# Shaping a minibinder against an actinomycete protein

The target was an acyl-CoA dehydrogenase/oxidase C-terminal domain-containing protein from Actinomycetes.

Target sequence: MVGRTEEAKTGKLRPALFVVPTDTPGFTYTAIDMELVSPERQFQVFLDDVRLPADALVGAQDAAIAQLFAGLNPERIMGAASAVGMGRFALNRAVDYVKTRQVWSTPIGAHQGLAHPLAQCHIEVELAKLMMQKAATLYDHGDDGGAAEAANMAKYAAAEASARSVDQAVQSMGGNGLTQEYGVAAMLTSSRLARIAPISREMVLNFVAQTSLGLPRSY

Starting binder, 68 residues: MRALVVLELEDDIKLPLWLNVEEDPETGEYRIPRGRLTVFPVATFKDPDGNTWIIGQAVDDENGKVLN

Structure prediction before any mutation:
């Protein structure tokens, strides 16, 4: 729609920013509790002829948040970062557990049936983290297309790594992995959300197939 | 125009969403068209003033399109 010059691609574009206060007529919402590790909630938002005065437009000096949203797909990058952190946390808990839990005077982490899946989780988490770093680097160098590609791939990789790491942590800890005390089971829903939320695993795969590989549009 | 709209929720929560905003060229006032959205949380952070920002992915409930 809007054709922009090369300057616009360097992150000089700032979206218009508006603030809608809680009591604004026509704006309502419902918060829905989720089974997540953190207190994040899903929202249903209803907008019905919300009107804002001319001075509702936020000035450029207050537009730092708008700059972030304009250039880096923050929902993908922050989602990836959250998933990487979740995977690392679960993995660290599992590793500590299997290093100290002994059967027949041997730490259970010595068994390849536990060690190898945990090692794979670590590899996958670190690879996802690296893709996040690539996205940030490309963004800093003004390559918005490359940054977007890397951000989508990072989101995919982090979601897969997180889900696998949480699953493996629970599995590695046996019955203790399901207790509140060890804290990993509560992460199962949160690690799954990264694969389900609006840009699903499948949508990222479609993006990569079409944009990165040039394959025909999927149906 | 497509704009970043920060919805202020109760309890010092900020919910930034990409929405279409219409400008009245005669008055300079703005209008957000009718919509129903489902917002899935992706990440949160706190700003220095203590507000909680919820970064979400939003779907238009009428057509299923992801807005961001």
């Amino acid at each position: 729609m809007v054709g922009r010059t090369e300057e616009a691609k360097t992150g000089k574009l700032r979206p218009a920013l508006f603030v809608v206060p809680t009591d604004t007529p026509g704006f309502t919402y419902t918060a829905i509790d989720m089974e997540l590790v953190s207190p994040e909630r899903q929202f249903q938002v209803f907008l019905d002829d919300v009107r804002l005065p001319a001075d509702a437009l936020v000035g450029a000096q207050d537009a730092a948040i708008a700059q972030l949203f304009a250039g880096l797909n923050p929902e993908r990058i922050m989602g990836a970062a959250s998933a990487v952190g979740m995977g690392r946390f679960a993995l660290n808990r599992a590793v500590d557990y299997v290093k100290t839990r002994q059967v027949w005077s041997t730490p259970i982490g010595a068994h390849q049936g536990l060690a190898h899946p945990l090692a794979q989780c670590h590899i996958e988490v670190e690879l996802a983290k690296l893709m996040m770093q690539k996205a940030a680097t490309l963004y800093d160098h003004g390559d918005d297309g490359g940054a977007a590609e890397a951000a989508n791939m990072a989101k995919y990789a982090a979601a897969e790594a997180s889900a696998r790491s949480v699953d493996q942590a629970v599995q590695s800890m046996g019955g203790n992995g399901l207790t509140q005390e060890y804290g990993v089971a509560a992460m199962l829903t949160s690690s799954r959300l990264a694969r389900i939320a609006p840009i699903s695993r499948e949508m990222v795969l479609n993006f990569v197939a079409q944009t990165s590989l040039g394959l025909p549009r999927s149906y | 125009m497509r704009a970043l709209v920060v919805l202020e929720l109760e309890d010092d929560i900020k919910l930034p969403l990409w929405l279409n905003v219409e400008e009245d060229p005669e008055t300079g006032e703005y209008r957000i068209p009718r919509g129903r959205l489902t917002v899935f949380p992706v990440a949160t952070f706190k700003d220095p003033d203590g507000n909680t920002w919820i970064i979400g992915q939003a779907v238009d409930d009428e057509n299923g399109k992801v807005l961001n």

The starting binder paired its strands with the target's: strand 1 with target Ala16–Val20, strand 3 with Val50–Leu52, and strand 4 with Phe43–Leu47. Its side chains also met helical target residues, including Ile65, Phe69 and Met78.

All structures and effects here came from structure prediction and may not reflect real binding. Each variant was built on, and compared with, the baseline, meaning the best design up to that point. Mutations always refer to the binder.

## 1. Ala3Leu + Leu9Phe

This pair was predicted to be very unfavorable for binding. In strand 1, Ala3 had rested against target Ala16 and Phe18, and Leu9 against target Phe27, Tyr29 and Phe43. The variant could not be placed reliably, so its contacts were unknown. Either larger side chain may have crowded the strand pairing.

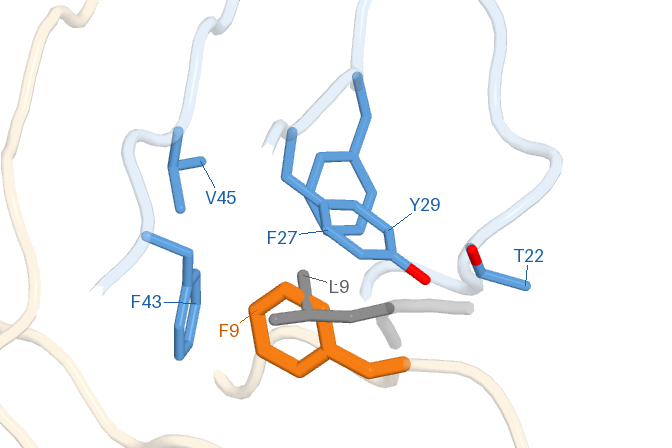
Leu9Phe near target Phe27, Tyr29 and Phe43, with the old side chain gray, the new one orange and target residues blue. Throughout, dashed lines are the polar contacts of just the one model drawn; the text goes by what most predictions agree on, which may be fewer bonds.

## 2. Glu8Val + Tyr30Phe

These mutations left the design a weaker binder in the model. Both positions kept their backbone hydrogen bonds, but Val8 in strand 1 lost glutamate's contact with target Val19, and Phe30 in strand 3 lost tyrosine's contact with target Leu57. Both replacements were shorter, so reduced reach was a plausible cause.

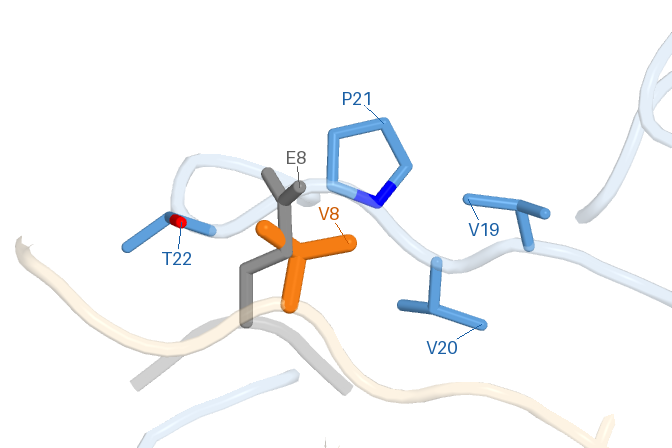
Glu8Val beside target Val19, Val20, Pro21 and Thr22.

## 3. Ala43Leu + Lys65Leu

Compared with the baseline, this variant showed a predicted gain in affinity. Ala43, in strand 4, had touched target Met78. In a shifted pose, Leu43 nestled among target Ile77, Met132, Gln133 and Ala136, a largely nonpolar helical surface suited to a longer hydrocarbon side chain. Loop position 65 made no lasting contact before or after. The contacts pointed to Leu43, although its effect was not isolated. Both mutations entered the baseline.

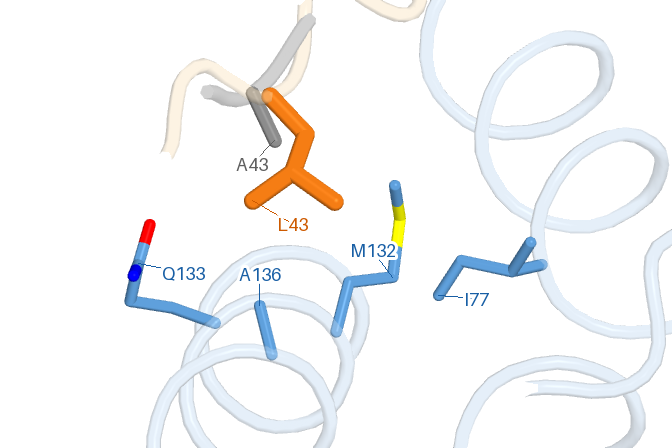
Ala43Leu with target Ile77, Met132, Gln133 and Ala136, the old binder overlaid on the new pose.

## 4. Val21Leu + Leu43His

The model rated this combination highly unfavorable for binding. Leu21, in strand 2, kept valine's contact with target Phe18 and added Leu52. His43, however, gave up leucine's helical contacts and only grazed target Met78 as the pose moved. A polar ring probably fitted that surface poorly.

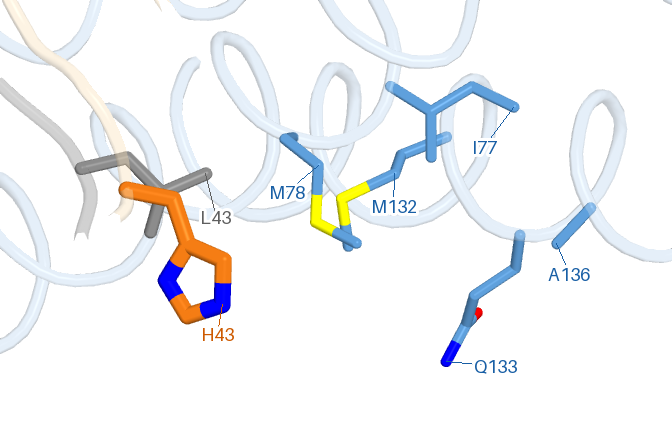
Leu43His near target Ile77, Met78, Met132, Gln133 and Ala136.

## 5. Leu9Asp + Leu43Ile

This pair made the design a much weaker predicted binder. Asp9 left the aromatic cluster of target Phe27, Tyr29 and Phe43 for Thr22, consistent with the cost of burying a charge. Ile43 exchanged leucine's contacts for target Met78. Isoleucine branches closer to the backbone than leucine, so shape may have mattered as well as hydrophobicity.

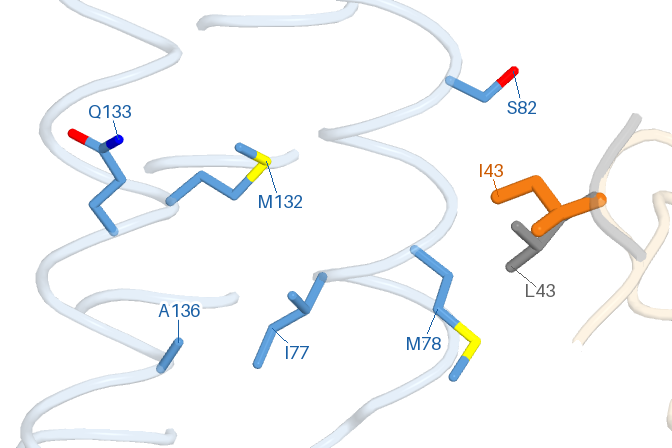
Leu43Ile near target Ile77, Met78, Met132, Gln133 and Ala136.

## 6. Val6Ile + Leu15Phe

Relative to the baseline, this variant showed a large loss of computed affinity. Ile6 preserved the strand 1 hydrogen bonds and the contact with target Ile65, adding Leu17 and Val19. In strand 2, Leu15 had brushed target Val45, whereas Phe15 found no stable partner. Elsewhere, binder Leu7 lost target Val45 and binder Leu43 lost target Ile77, suggesting that the added bulk disturbed the wider fit.

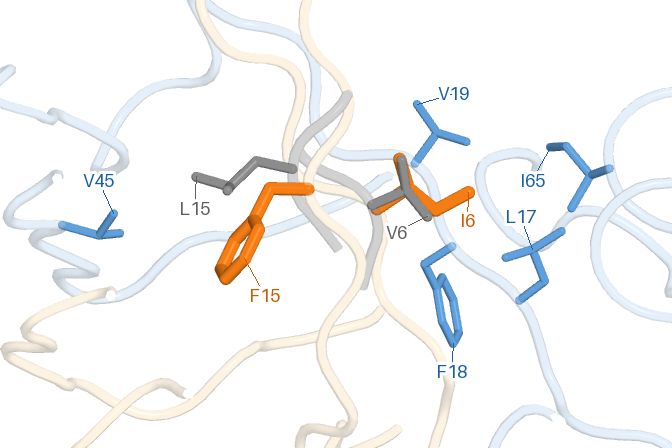
Val6Ile + Leu15Phe with target Leu17, Phe18, Val19, Val45 and Ile65.

## 7. Arg31Phe + Arg36Met + Lys46Arg

These mutations were expected to be strongly unfavorable for binding. Phe31, in strand 3, kept the contact with target Arg51 and added Asp49. In strand 4, Met36 lay against target Phe46 as arginine had, while Arg46 lost lysine's faint contact with target Asp140. Such modest local changes did not explain the result.

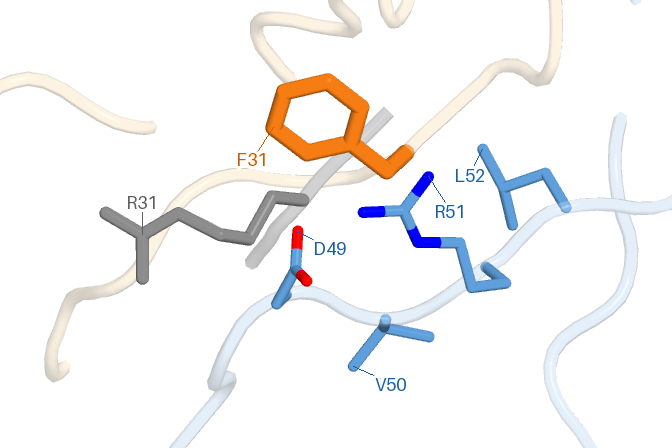
Arg31Phe beside target Asp49, Val50, Arg51 and Leu52.

## 8. Leu4Val + Pro16Gln + Asn68Thr

This trio left a far weaker binder in the prediction. Leu4 had reached from strand 1 to target Phe69 and Pro74. Val4 kept the backbone pairing and target Leu17 but traded those helical partners for Ala70. In strand 2, Gln16 met target Ala66 instead of proline's Phe69 and Met78. Terminal position 68 remained marginal. The pose shifted, perhaps because the hydrophobic grip around target Phe69 had loosened.

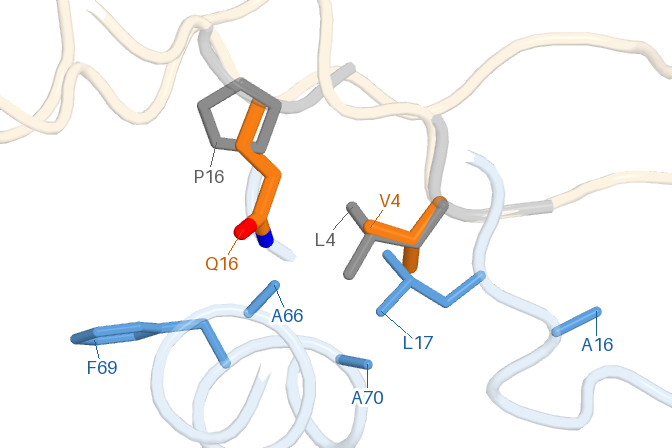
Leu4Val + Pro16Gln with target Leu17, Ala66, Phe69 and Ala70, the old binder overlaid on the new pose.

## 9. Leu7Asn + Asn68Gln

Against the baseline, this variant showed a steep drop in predicted affinity. Leu7, in strand 1, had sat among target Val20, Phe27 and Val45, whereas Asn68 had only skimmed target Gly79 and Ser82. No dependable binding arrangement emerged. A polar amide in Leu7's hydrophobic pocket seemed the likelier cause.

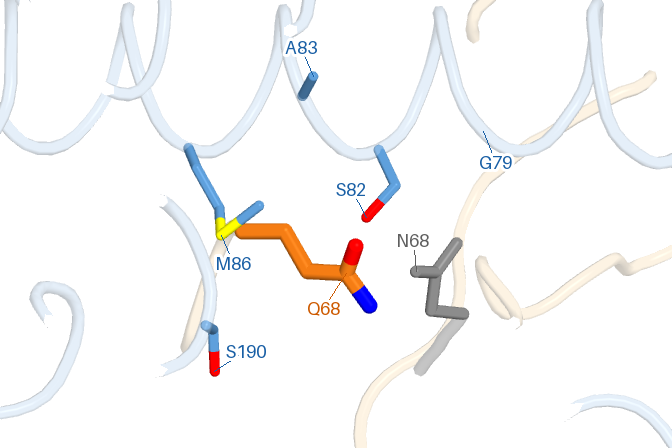
Asn68Gln near target Gly79, Ser82 and Met86, the variant overlaid on the earlier design's pose.

## 10. Thr38Val + Val42Ile

These strand 4 mutations were computed to be very unfavorable for binding. Val38 firmed up threonine's light contact with target Gln42. Val42 had fitted against target Ala81, Val84 and Met132, but Ile42 merely brushed Ser82, and neighboring binder Leu43 lost target Ile77. The space may have been too tight for an extra carbon.

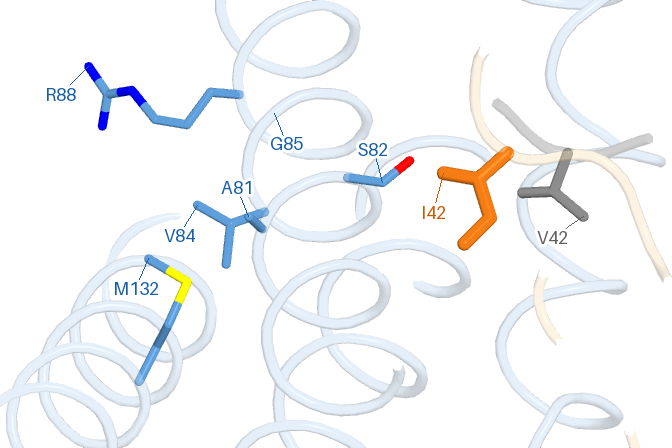
Val42Ile near target Ala81, Ser82, Val84 and Met132.

## 11. Gly35Ile + Gln57Val

This pair made the design a stronger binder in the model. Ile35, in strand 4, retained glycine's backbone hydrogen bonding with target Leu47 and added nonpolar contact with it. In strand 5, Gln57 had hydrogen-bonded to target Ser82 and touched Gly85 and Phe89. Val57 lay against Ser82 and Gly85, while binder Asn68 took up hydrogen bonding to Ser82. Both new residues favor strands, which may also have helped. Both joined the baseline.

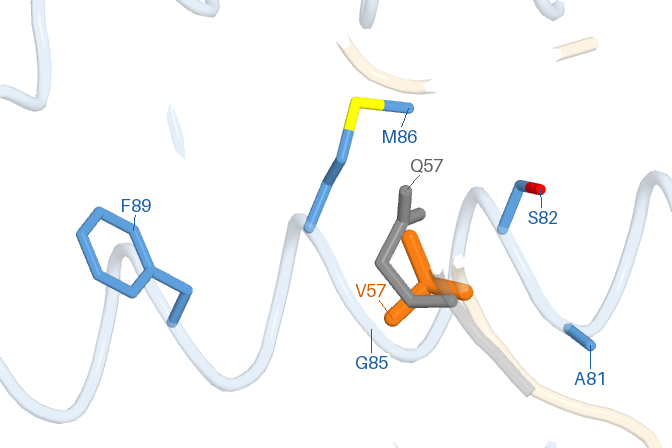
Gln57Val beside target Ser82, Gly85 and Phe89.

## 12. Pro41Tyr + Asp49Glu

Compared with the baseline, this variant lost much of its predicted affinity. Pro41, in strand 4, had contacted target Arg41 and Phe43. Tyr41 gained target Glu40 and a hydrogen bond to the Arg41 backbone but lost Phe43. Loop residue Glu49 lost aspartate's slight contact with target Ala64. Binder Leu43 and Ile55 both parted from target Ile77, so the new hydrogen bond apparently did not make up for poorer packing.

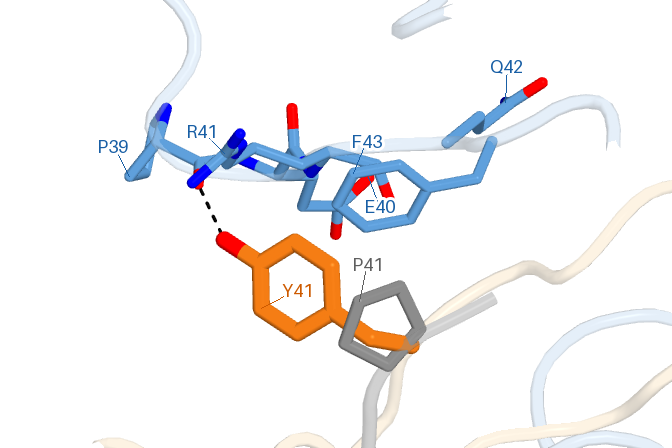
Pro41Tyr beside target Glu40, Arg41 and Phe43.

## 13. Leu4Phe + Tyr30Val

The prediction for this combination was strongly unfavorable. Phe4 gained target Pro15 and Glu75 but lost Pro74, and binder Trp18 lost target Pro74 and Met78, suggesting crowding. Val30 kept its backbone pairing and target Phe18 but no longer reached Ala54 or Leu57. As in variant 2, shortening position 30 accompanied a decline.

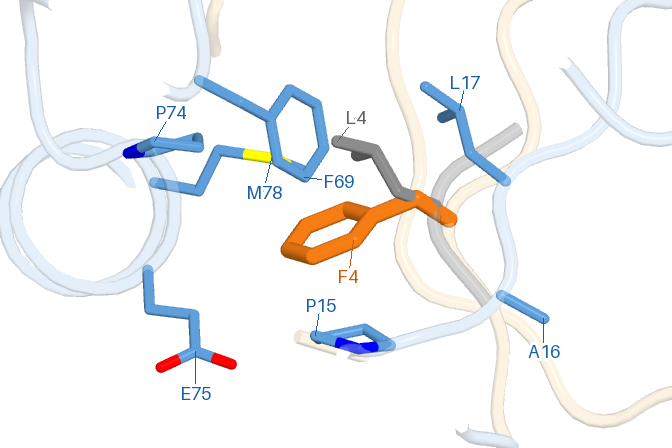
Leu4Phe among target Pro15, Leu17, Phe69, Pro74, Glu75 and Met78.

## 14. Glu10Lys + Leu43Ala

These mutations left the design a much weaker binder by prediction. Lys10, in strand 1, kept the backbone hydrogen bond to target Tyr29. Ala43 lost target Ile77 and Gln133 and only grazed Met132 and Ala136. This supported a role for leucine's reach, although the charge reversal could also have contributed.

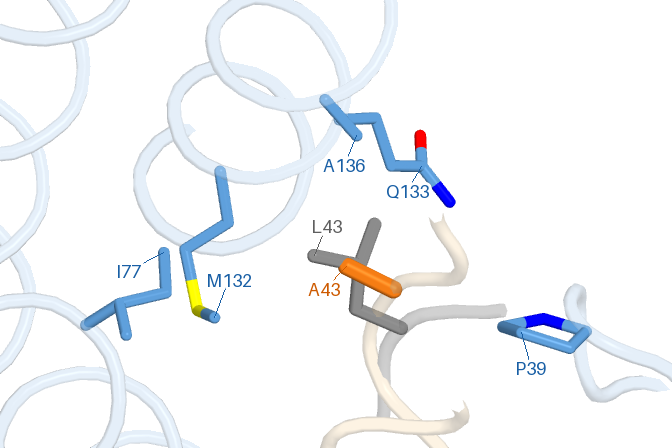
Leu43Ala near target Ile77, Met132, Gln133 and Ala136.

## 15. Arg2Met + Thr52Ile + Val59Ile

Relative to the baseline, this variant showed a gain in computed affinity. Arg2 had made only glancing contact with the target's N-terminus. Met2 formed backbone hydrogen bonds with target Met1 and Gly3 and leaned on Val2, apparently extending the strand 1 pairing. In strand 5, Ile59 reached target Phe89 where valine had lacked a steady partner, while position 52 stayed out of contact. All three were kept, with their separate contributions unresolved.

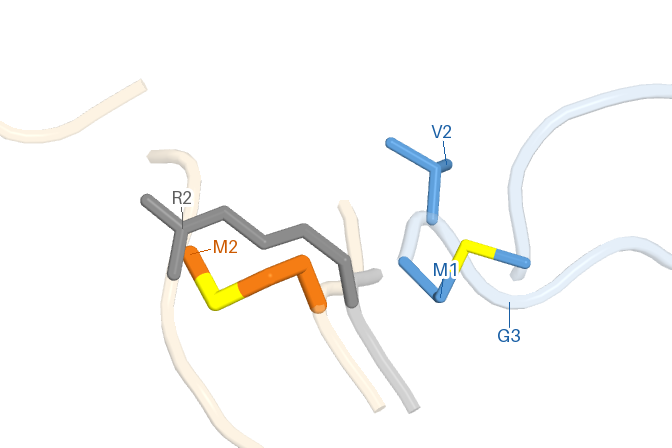
Arg2Met beside target Met1, Val2 and Gly3.

## The best design

Variant 15 was the best overall, with a confidently modelled interface and far better predicted binding than the start. It carried Arg2Met + Gly35Ile + Ala43Leu + Thr52Ile + Gln57Val + Val59Ile + Lys65Leu.

Final sequence: MMALVVLELEDDIKLPLWLNVEEDPETGEYRIPRIRLTVFPVLTFKDPDGNIWIIGVAIDDENGLVLN

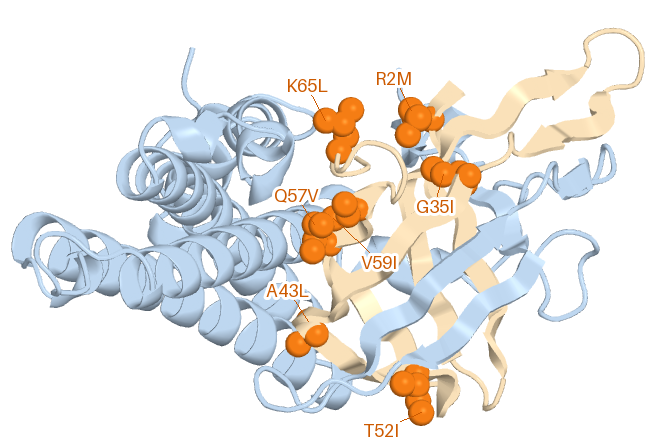
The final complex, with the target pale blue, the binder pale orange and side chains that differ from the start as orange spheres.

## What this target wants

The predictions favored backbone pairing through binder strands 1, 3 and 4, backed by closely fitted hydrophobic side chains. Since mutations came in groups, individual preferences remained inferences.

On the target's strands, the favored binder residues were Leu7 against Val20, Phe27 and Val45, Leu9 in the aromatic cluster, Ile35 against Leu47, and Pro41 against Phe43. The long Tyr30 spanned target Phe18 to Leu57, and Met2 engaged the N-terminus.

On the target's helices, the model preferred binder Leu4 against Phe69 and Pro74, compact Val42 against Ala81 and Val84, and Leu43 against Met132 and Gln133. Binder Val57 and Ile59 covered the stretch from target Ser82 to Phe89.

The predictions argued against polar residues at binder positions 7, 9 and 43, extra bulk at 4, 9, 41 and 42, and shorter side chains at 4, 30 and 43. Even isoleucine for leucine or valine accompanied large predicted losses, so the favored side chains matched each pocket in shape as well as in hydrophobicity.